Side-chain substitutions in a minibinder against a Pontibacter lipocalin-like protein

The target is a lipocalin-like domain-containing protein from Pontibacter.

Target sequence: MKKLLVIPLCLSLFFTSCNDNDSDAVIPAVSEIDADMRGDWTNTSVKRIYYSDTDTVMYADSVARQANFHFDGQRMTVTLPGSSNEDVWNYSFPDANDSTYIELSQGELTTKYNVTSMSDTAMVWVEERPWAGFPEEAPDEEKTTSKLGVYTWSFSRKQ

Starting binder sequence: NKSLANMTFSQLIAYQQLSDQYNRIRRAYRRLRRKNGGKKPTREEDELRFQMERLLRAMRRIEQQ

All structures here are computed models, and all binding outcomes are predictions rather than measurements.

The first design changes A to T at position 5, in the binder's opening loop, and gains predicted affinity. A5 only grazes the target's V63, A64 and R65, and T5 is similarly loose against A64 and L80. The binder's S10 and Q16 even lose hydrogen bonds, although S10 now rests against target W89, so the contacts do not readily explain the gain. This becomes the best design so far.

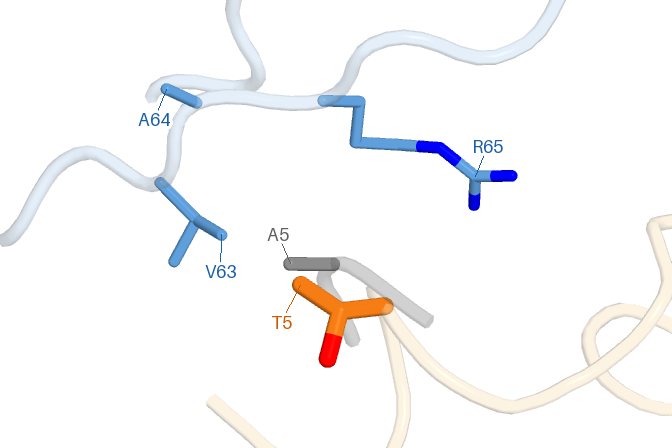
A to T at position 5 near target V63, A64 and R65, with the old side chain gray, the new one orange and target residues blue. Here and below, any dashes link polar atoms that lie close in one sampled model; the text goes by what most predictions agree on, which may be fewer bonds.

With Q to L at position 17 and S to R at position 19, both in the first helix, the predicted strength of binding shrinks sharply. Leucine cannot make the hydrogen bond from Q17 to the backbone of target T110. Position 19 trades a hydrogen bond to target D140 for one to the F134 backbone, along with contact at G133 and P135. Either substitution could be responsible, and neither is kept.

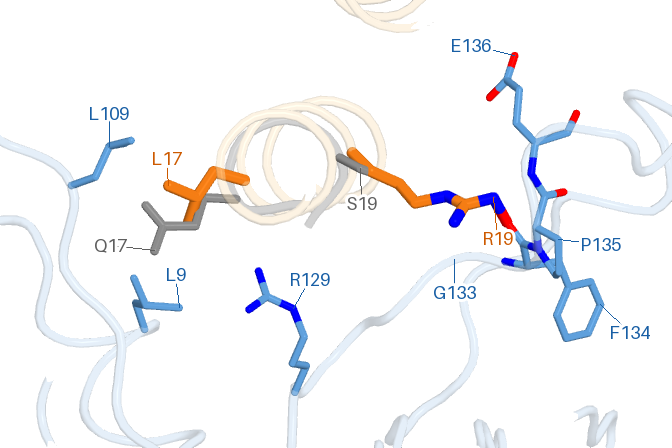
Q to L at position 17 and S to R at position 19, with target L109, R129, G133, F134 and P135.

Changing F to N at position 9, in the first helix, renders the binder less sticky toward the target in the model. F9 sits in a hydrophobic pocket formed by the target's F69, M76, V78, W89, L104, Y113 and W153. The small, polar asparagine retains only V78 and a backbone hydrogen bond to target D87. Vacating the pocket probably causes the loss, and F9 stays.

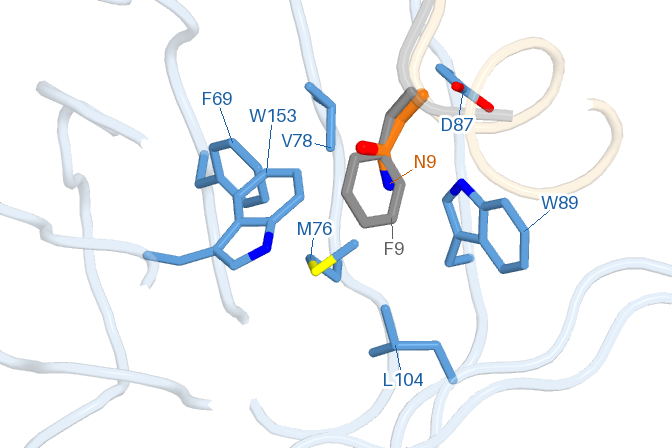
F to N at position 9, among target F69, M76, V78, W89, L104 and W153.

For Y to K at position 15, in the same helix, the interface is predicted to bind about as well as before. Y15 donates a hydrogen bond to target D140, whereas lysine hardly reaches that residue and forms no salt bridge despite its opposite charge. The hydrogen bond appears dispensable here, but with nothing gained, Y15 is retained.

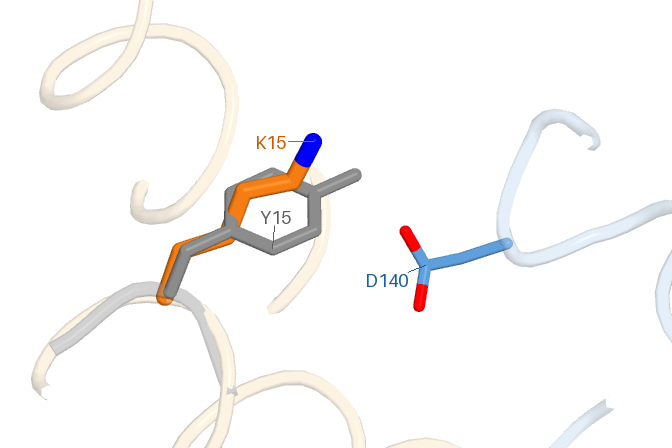
Y to K at position 15, beside target D140.

On changing L to R at position 56, in the second helix, predicted binding is essentially unaffected. Leucine lies against target E141, and arginine turns this contact into a salt bridge. Pairing charges requires them to shed some water, which may cancel the attraction. The substitution is not carried forward.

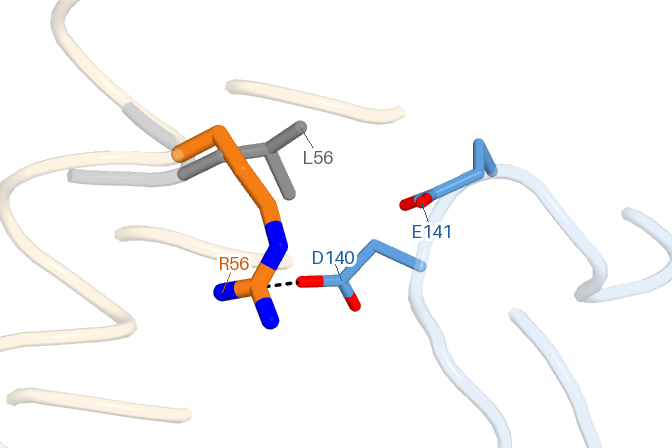
L to R at position 56, with target D140 and E141.

The design with Q to E at position 16 and Y to F at position 22 roughly keeps the predicted strength of the best design so far. Both sites are in the first helix. E16 still lies against the target's positive R129 but is also near its negative E127, so attraction and repulsion may offset each other. F22 preserves tyrosine's contacts with target D140 and E141 without the hydroxyl. Neither is adopted.

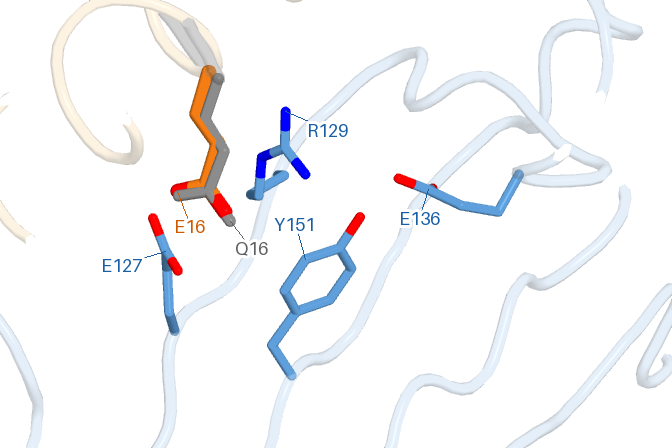
Q to E at position 16, with target E127, R129, E136 and Y151.

Changing T to V at position 5 gives near parity in predicted affinity. Valine has threonine's branched shape with a methyl in place of the hydroxyl, and it settles against target V63 where threonine only brushes A64 and L80. The hydroxyl therefore seems unnecessary, and branching may be what distinguishes both residues from alanine. T5 remains.

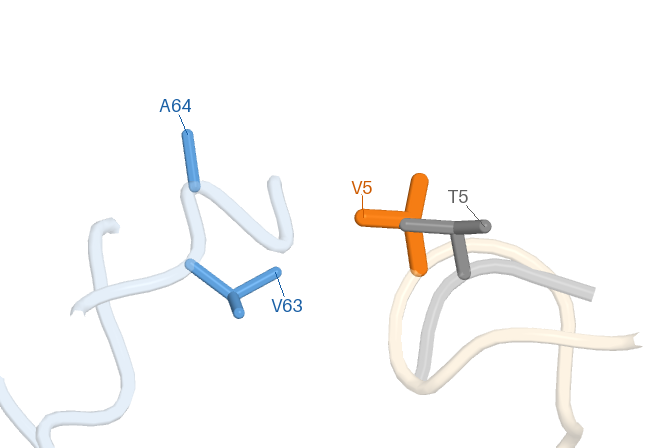
T to V at position 5, beside target V63 and A64.

With F to E at position 9 and Y to H at position 15, the computed strength of binding falls steeply. E9 forms a salt bridge with target R65 but loses the pocket residues M76, W89, L104 and Y113, while H15 lacks tyrosine's hydrogen bond to target D140. A charge in a hydrophobic pocket is a likely cost, although this design does not separate the two effects. Both substitutions are discarded.

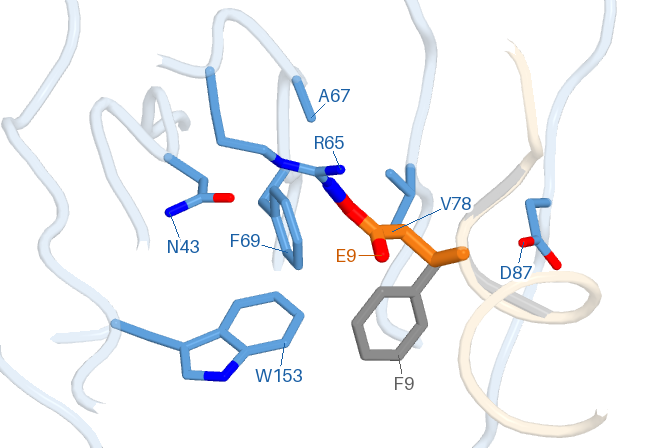
F to E at position 9, with target R65, F69, V78, D87 and W153.

Changing Q to E at position 17 is predicted to make the binder far less sticky toward the target. Glutamate gains a salt bridge with target R129 but loses the hydrogen bond to the T110 backbone. The binder's I13 and A14 also lose their contacts with target T111 and L109, respectively. Glutamine's amide can donate a hydrogen bond, which neither glutamate nor the earlier leucine side chain can do, and this may be what the site requires. Q17 stays.

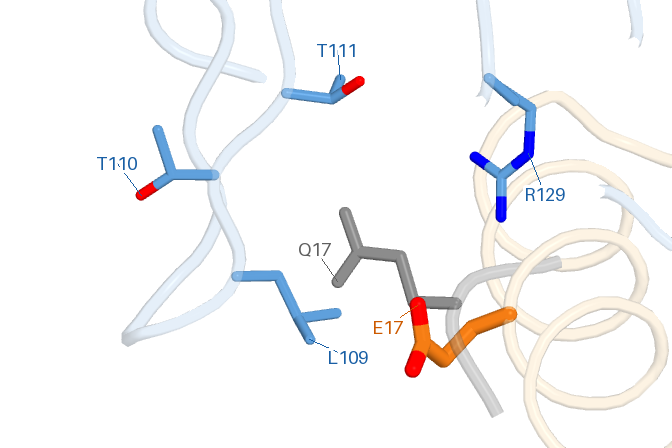
Q to E at position 17, with target L109, T110, T111 and R129.

For R to K at position 26, in the first helix, the modeled interface binds much as before. Arginine makes hydrogen bonds to target T145 and to the backbone at D140, E141 and K143. Lysine keeps only the bond to K143, suggesting that a positive group near this stretch of backbone is sufficient. R26 is retained.

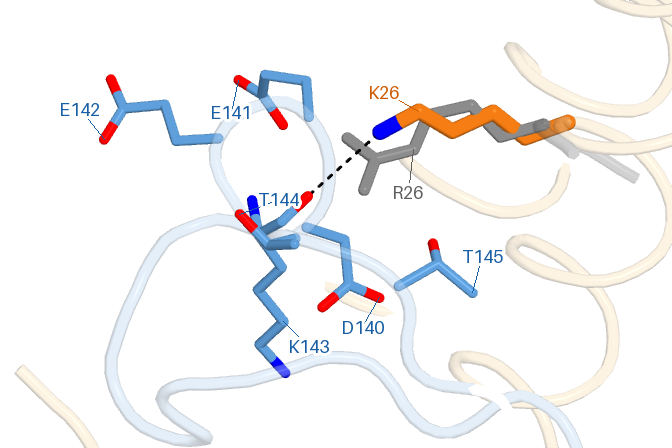
R to K at position 26, alongside target D140 through T145.

With L to F at position 4 and R to I at position 24, predicted binding improves. In the opening loop, L4 contacts target V63 and makes a backbone hydrogen bond to R65. F4 gives up that bond but spreads its ring across the target's V46, V63, E136 and Y151. Position 24, in the first helix, only skims target W131 before and after. Elsewhere, the binder's Q16 and N23 gain hydrogen bonds to target R129 and W131, respectively. The broader aromatic contact is a plausible cause, but neither substitution is tested alone. Both join T5 in the best design so far.

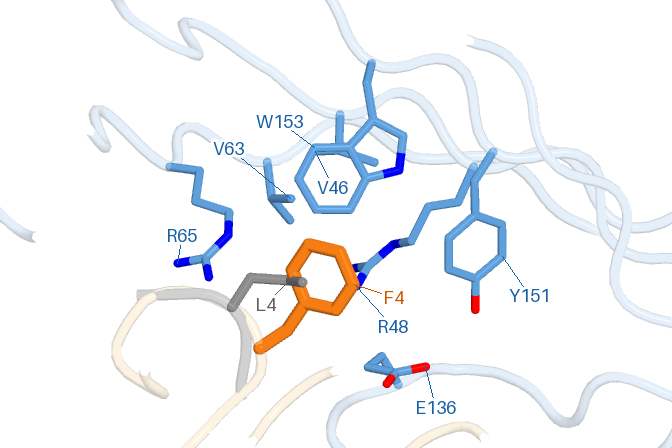
L to F at position 4, with target V46, V63, R65, E136 and Y151.

The design with F to L at position 9 and Q to R at position 16 loses predicted strength against the best design so far. Within the target's pocket, leucine reaches only V78 and W89. R16 gains a salt bridge with target E127, but it loses glutamine's hydrogen bonds to R129 and puts a like charge beside that residue. The pair is set aside.

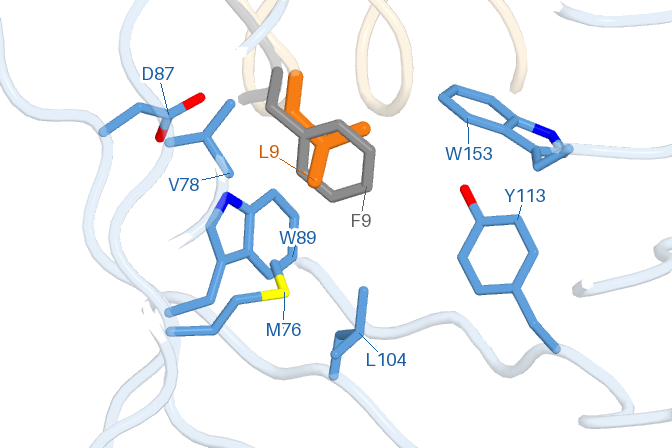
F to L at position 9, with target M76, V78, W89, L104, Y113 and W153.

Changing F to L at position 9 alone leaves predicted affinity about level. Leucine again trades the ring's broad contacts for target V78 and W89, keeping the backbone bond to D87. Unlike asparagine, it is hydrophobic, which may matter more than filling the pocket completely. The preceding loss thus points to R16, alone or in combination with leucine. F9 is kept.

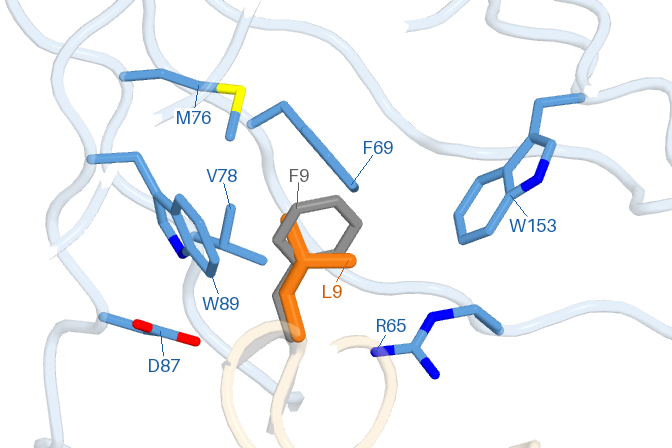
F to L at position 9, with target F69, M76, V78, D87, W89 and W153.

For R to Y at position 27, in the first helix, the expected strength of binding shrinks. Both side chains lie against target W131, so the local contact does not explain the result. However, the binder's Y15, Y22 and M59 all lose interactions with target D140, suggesting that the ring disturbs the fit nearby. R27 stays.

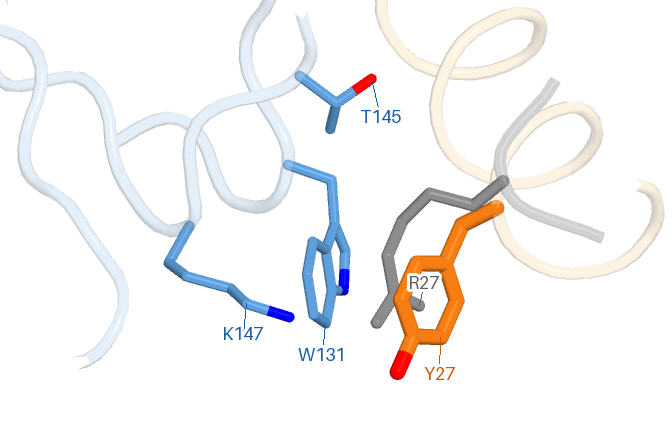
R to Y at position 27, with target W131, T145 and K147.

Changing N to L at position 6 and F to N at position 9 renders the binder much less sticky in the model. The loop residue N6 has only a glancing contact with target L80, while F9 occupies the pocket. Neither replacement holds a steady contact with the target, and the binder shifts position. Losing the hydrophobic anchor probably contributes, though L6 may add to the damage. Neither is kept.

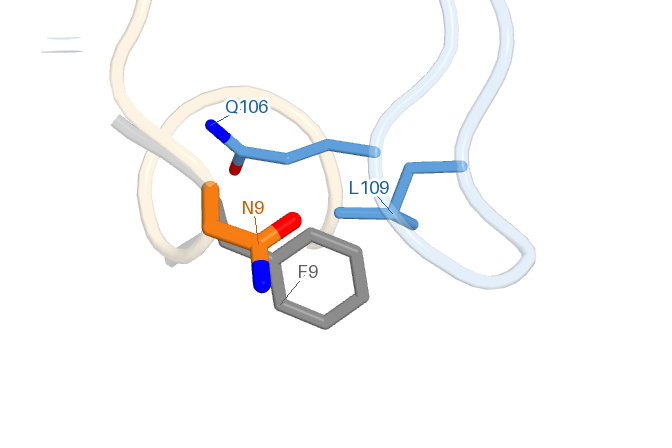
F to N at position 9 near target Q106 and L109, with the previous binder superimposed on the new pose.

For F to L at position 9 with D to S at position 20, the interface is predicted to bind worse. Leucine remains in the pocket, touching target F69, V78, W89 and W153. Farther along the first helix, the salt bridge from D20 to target R129 becomes a hydrogen bond from neutral serine. Because leucine alone is tolerated, the missing charge pair is the likelier cause. F9 and D20 remain.

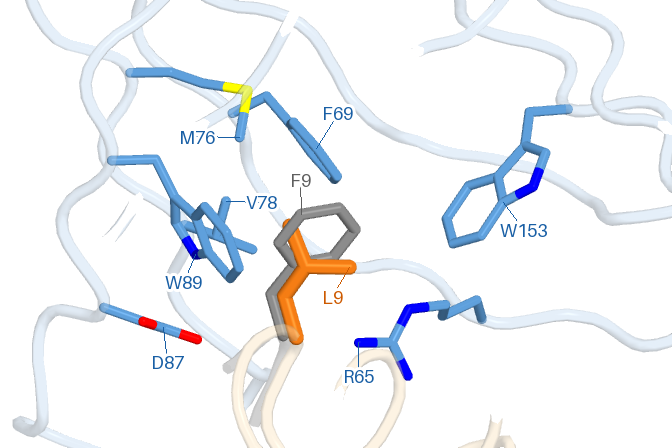
F to L at position 9, among target F69, V78, W89 and W153.

On changing L to Q at position 12, in the first helix, predicted binding suffers. Leucine rests against target W153 in the hydrophobic pocket, whereas glutamine scarcely meets it. The binder's Y15 and Y22 also lose their hold on target D140. A polar amide is probably a poorer partner for the tryptophan ring, and L12 is retained.

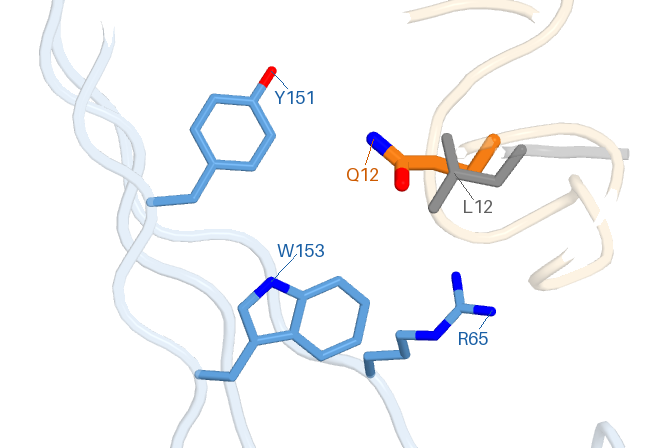
L to Q at position 12, with target R65, Y151 and W153.

The design with Y to G at position 15 and R to W at position 27 makes a weaker computed interaction than the best design so far. Glycine removes the hydrogen bond to target D140 and generally destabilizes helices. W27 contacts target W131, as arginine does, while the binder's opening loop loses contacts with target V63, R65 and E136. Either substitution could be responsible, and both are dropped.

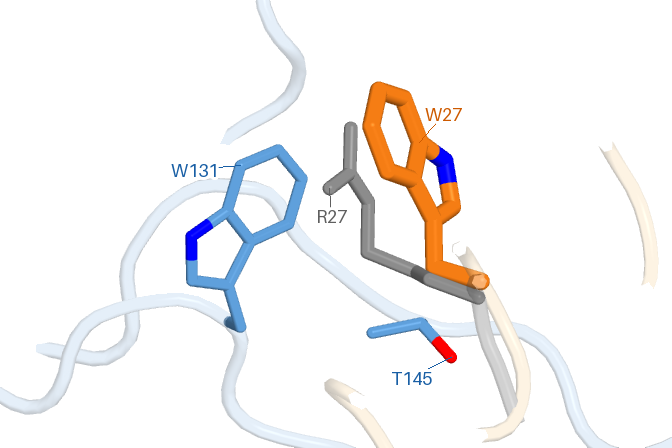
R to W at position 27, beside target W131 and T145.

Changing T to W at position 8, in the opening loop, yields about the same predicted affinity. Threonine lightly brushes target R65, L80 and D87, while tryptophan leans against N85. There seems to be room for a large ring, but its polar partner offers little hydrophobic surface to bury. T8 stays.

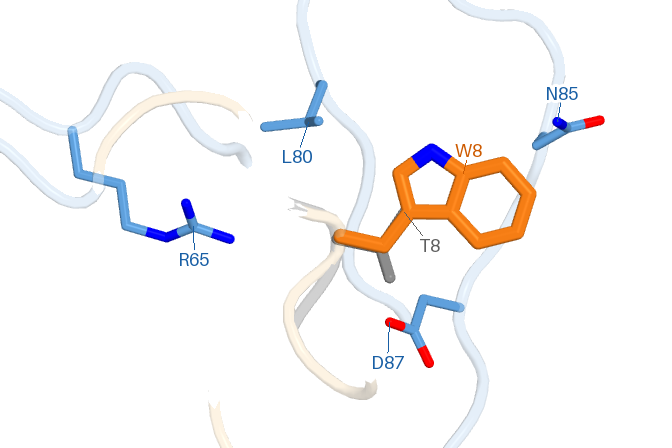
T to W at position 8, with target R65, L80, N85 and D87.

The best design overall carries L to F at position 4, A to T at position 5 and R to I at position 24. It is predicted to bind better than the starting design, and its interface is modeled with confidence.

Final binder sequence: NKSFTNMTFSQLIAYQQLSDQYNIIRRAYRRLRRKNGGKKPTREEDELRFQMERLLRAMRRIEQQ

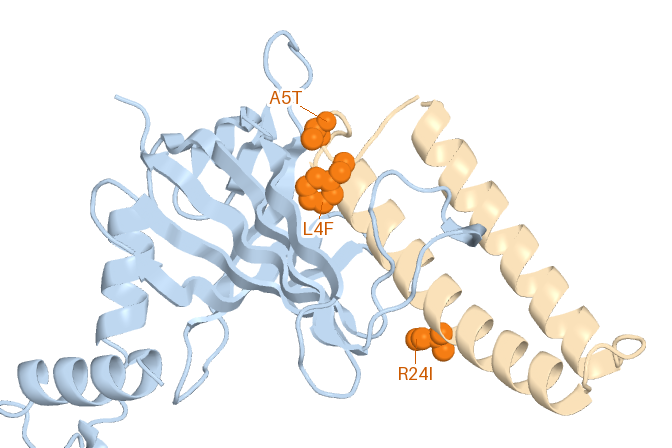
The final complex, with the target pale blue, the binder pale orange and the substituted side chains at positions 4, 5 and 24 as orange spheres.

Against this target, the predictions favor hydrophobic side chains in and beside the pocket: phenylalanine or leucine at binder position 9, and leucine at position 12 against target W153. In the opening loop they favor threonine or valine at position 5, and phenylalanine at position 4, whose benefit is seen only together with isoleucine at position 24.

Along the first helix, they favor glutamine at position 17 for the backbone of target T110, aspartate at position 20 for target R129, and arginine over an aromatic ring at position 27 beside target W131. Binder positions 8, 15, 26 and 56 tolerate the single substitutions tried, without benefit. The predictions argue against polar residues at positions 9 and 12, glutamate at position 17 and probably arginine at position 16. No design that adds a salt bridge improves predicted binding, so a new charge pair is a poor reason to give up pocket contact or the hydrogen bond made by Q17.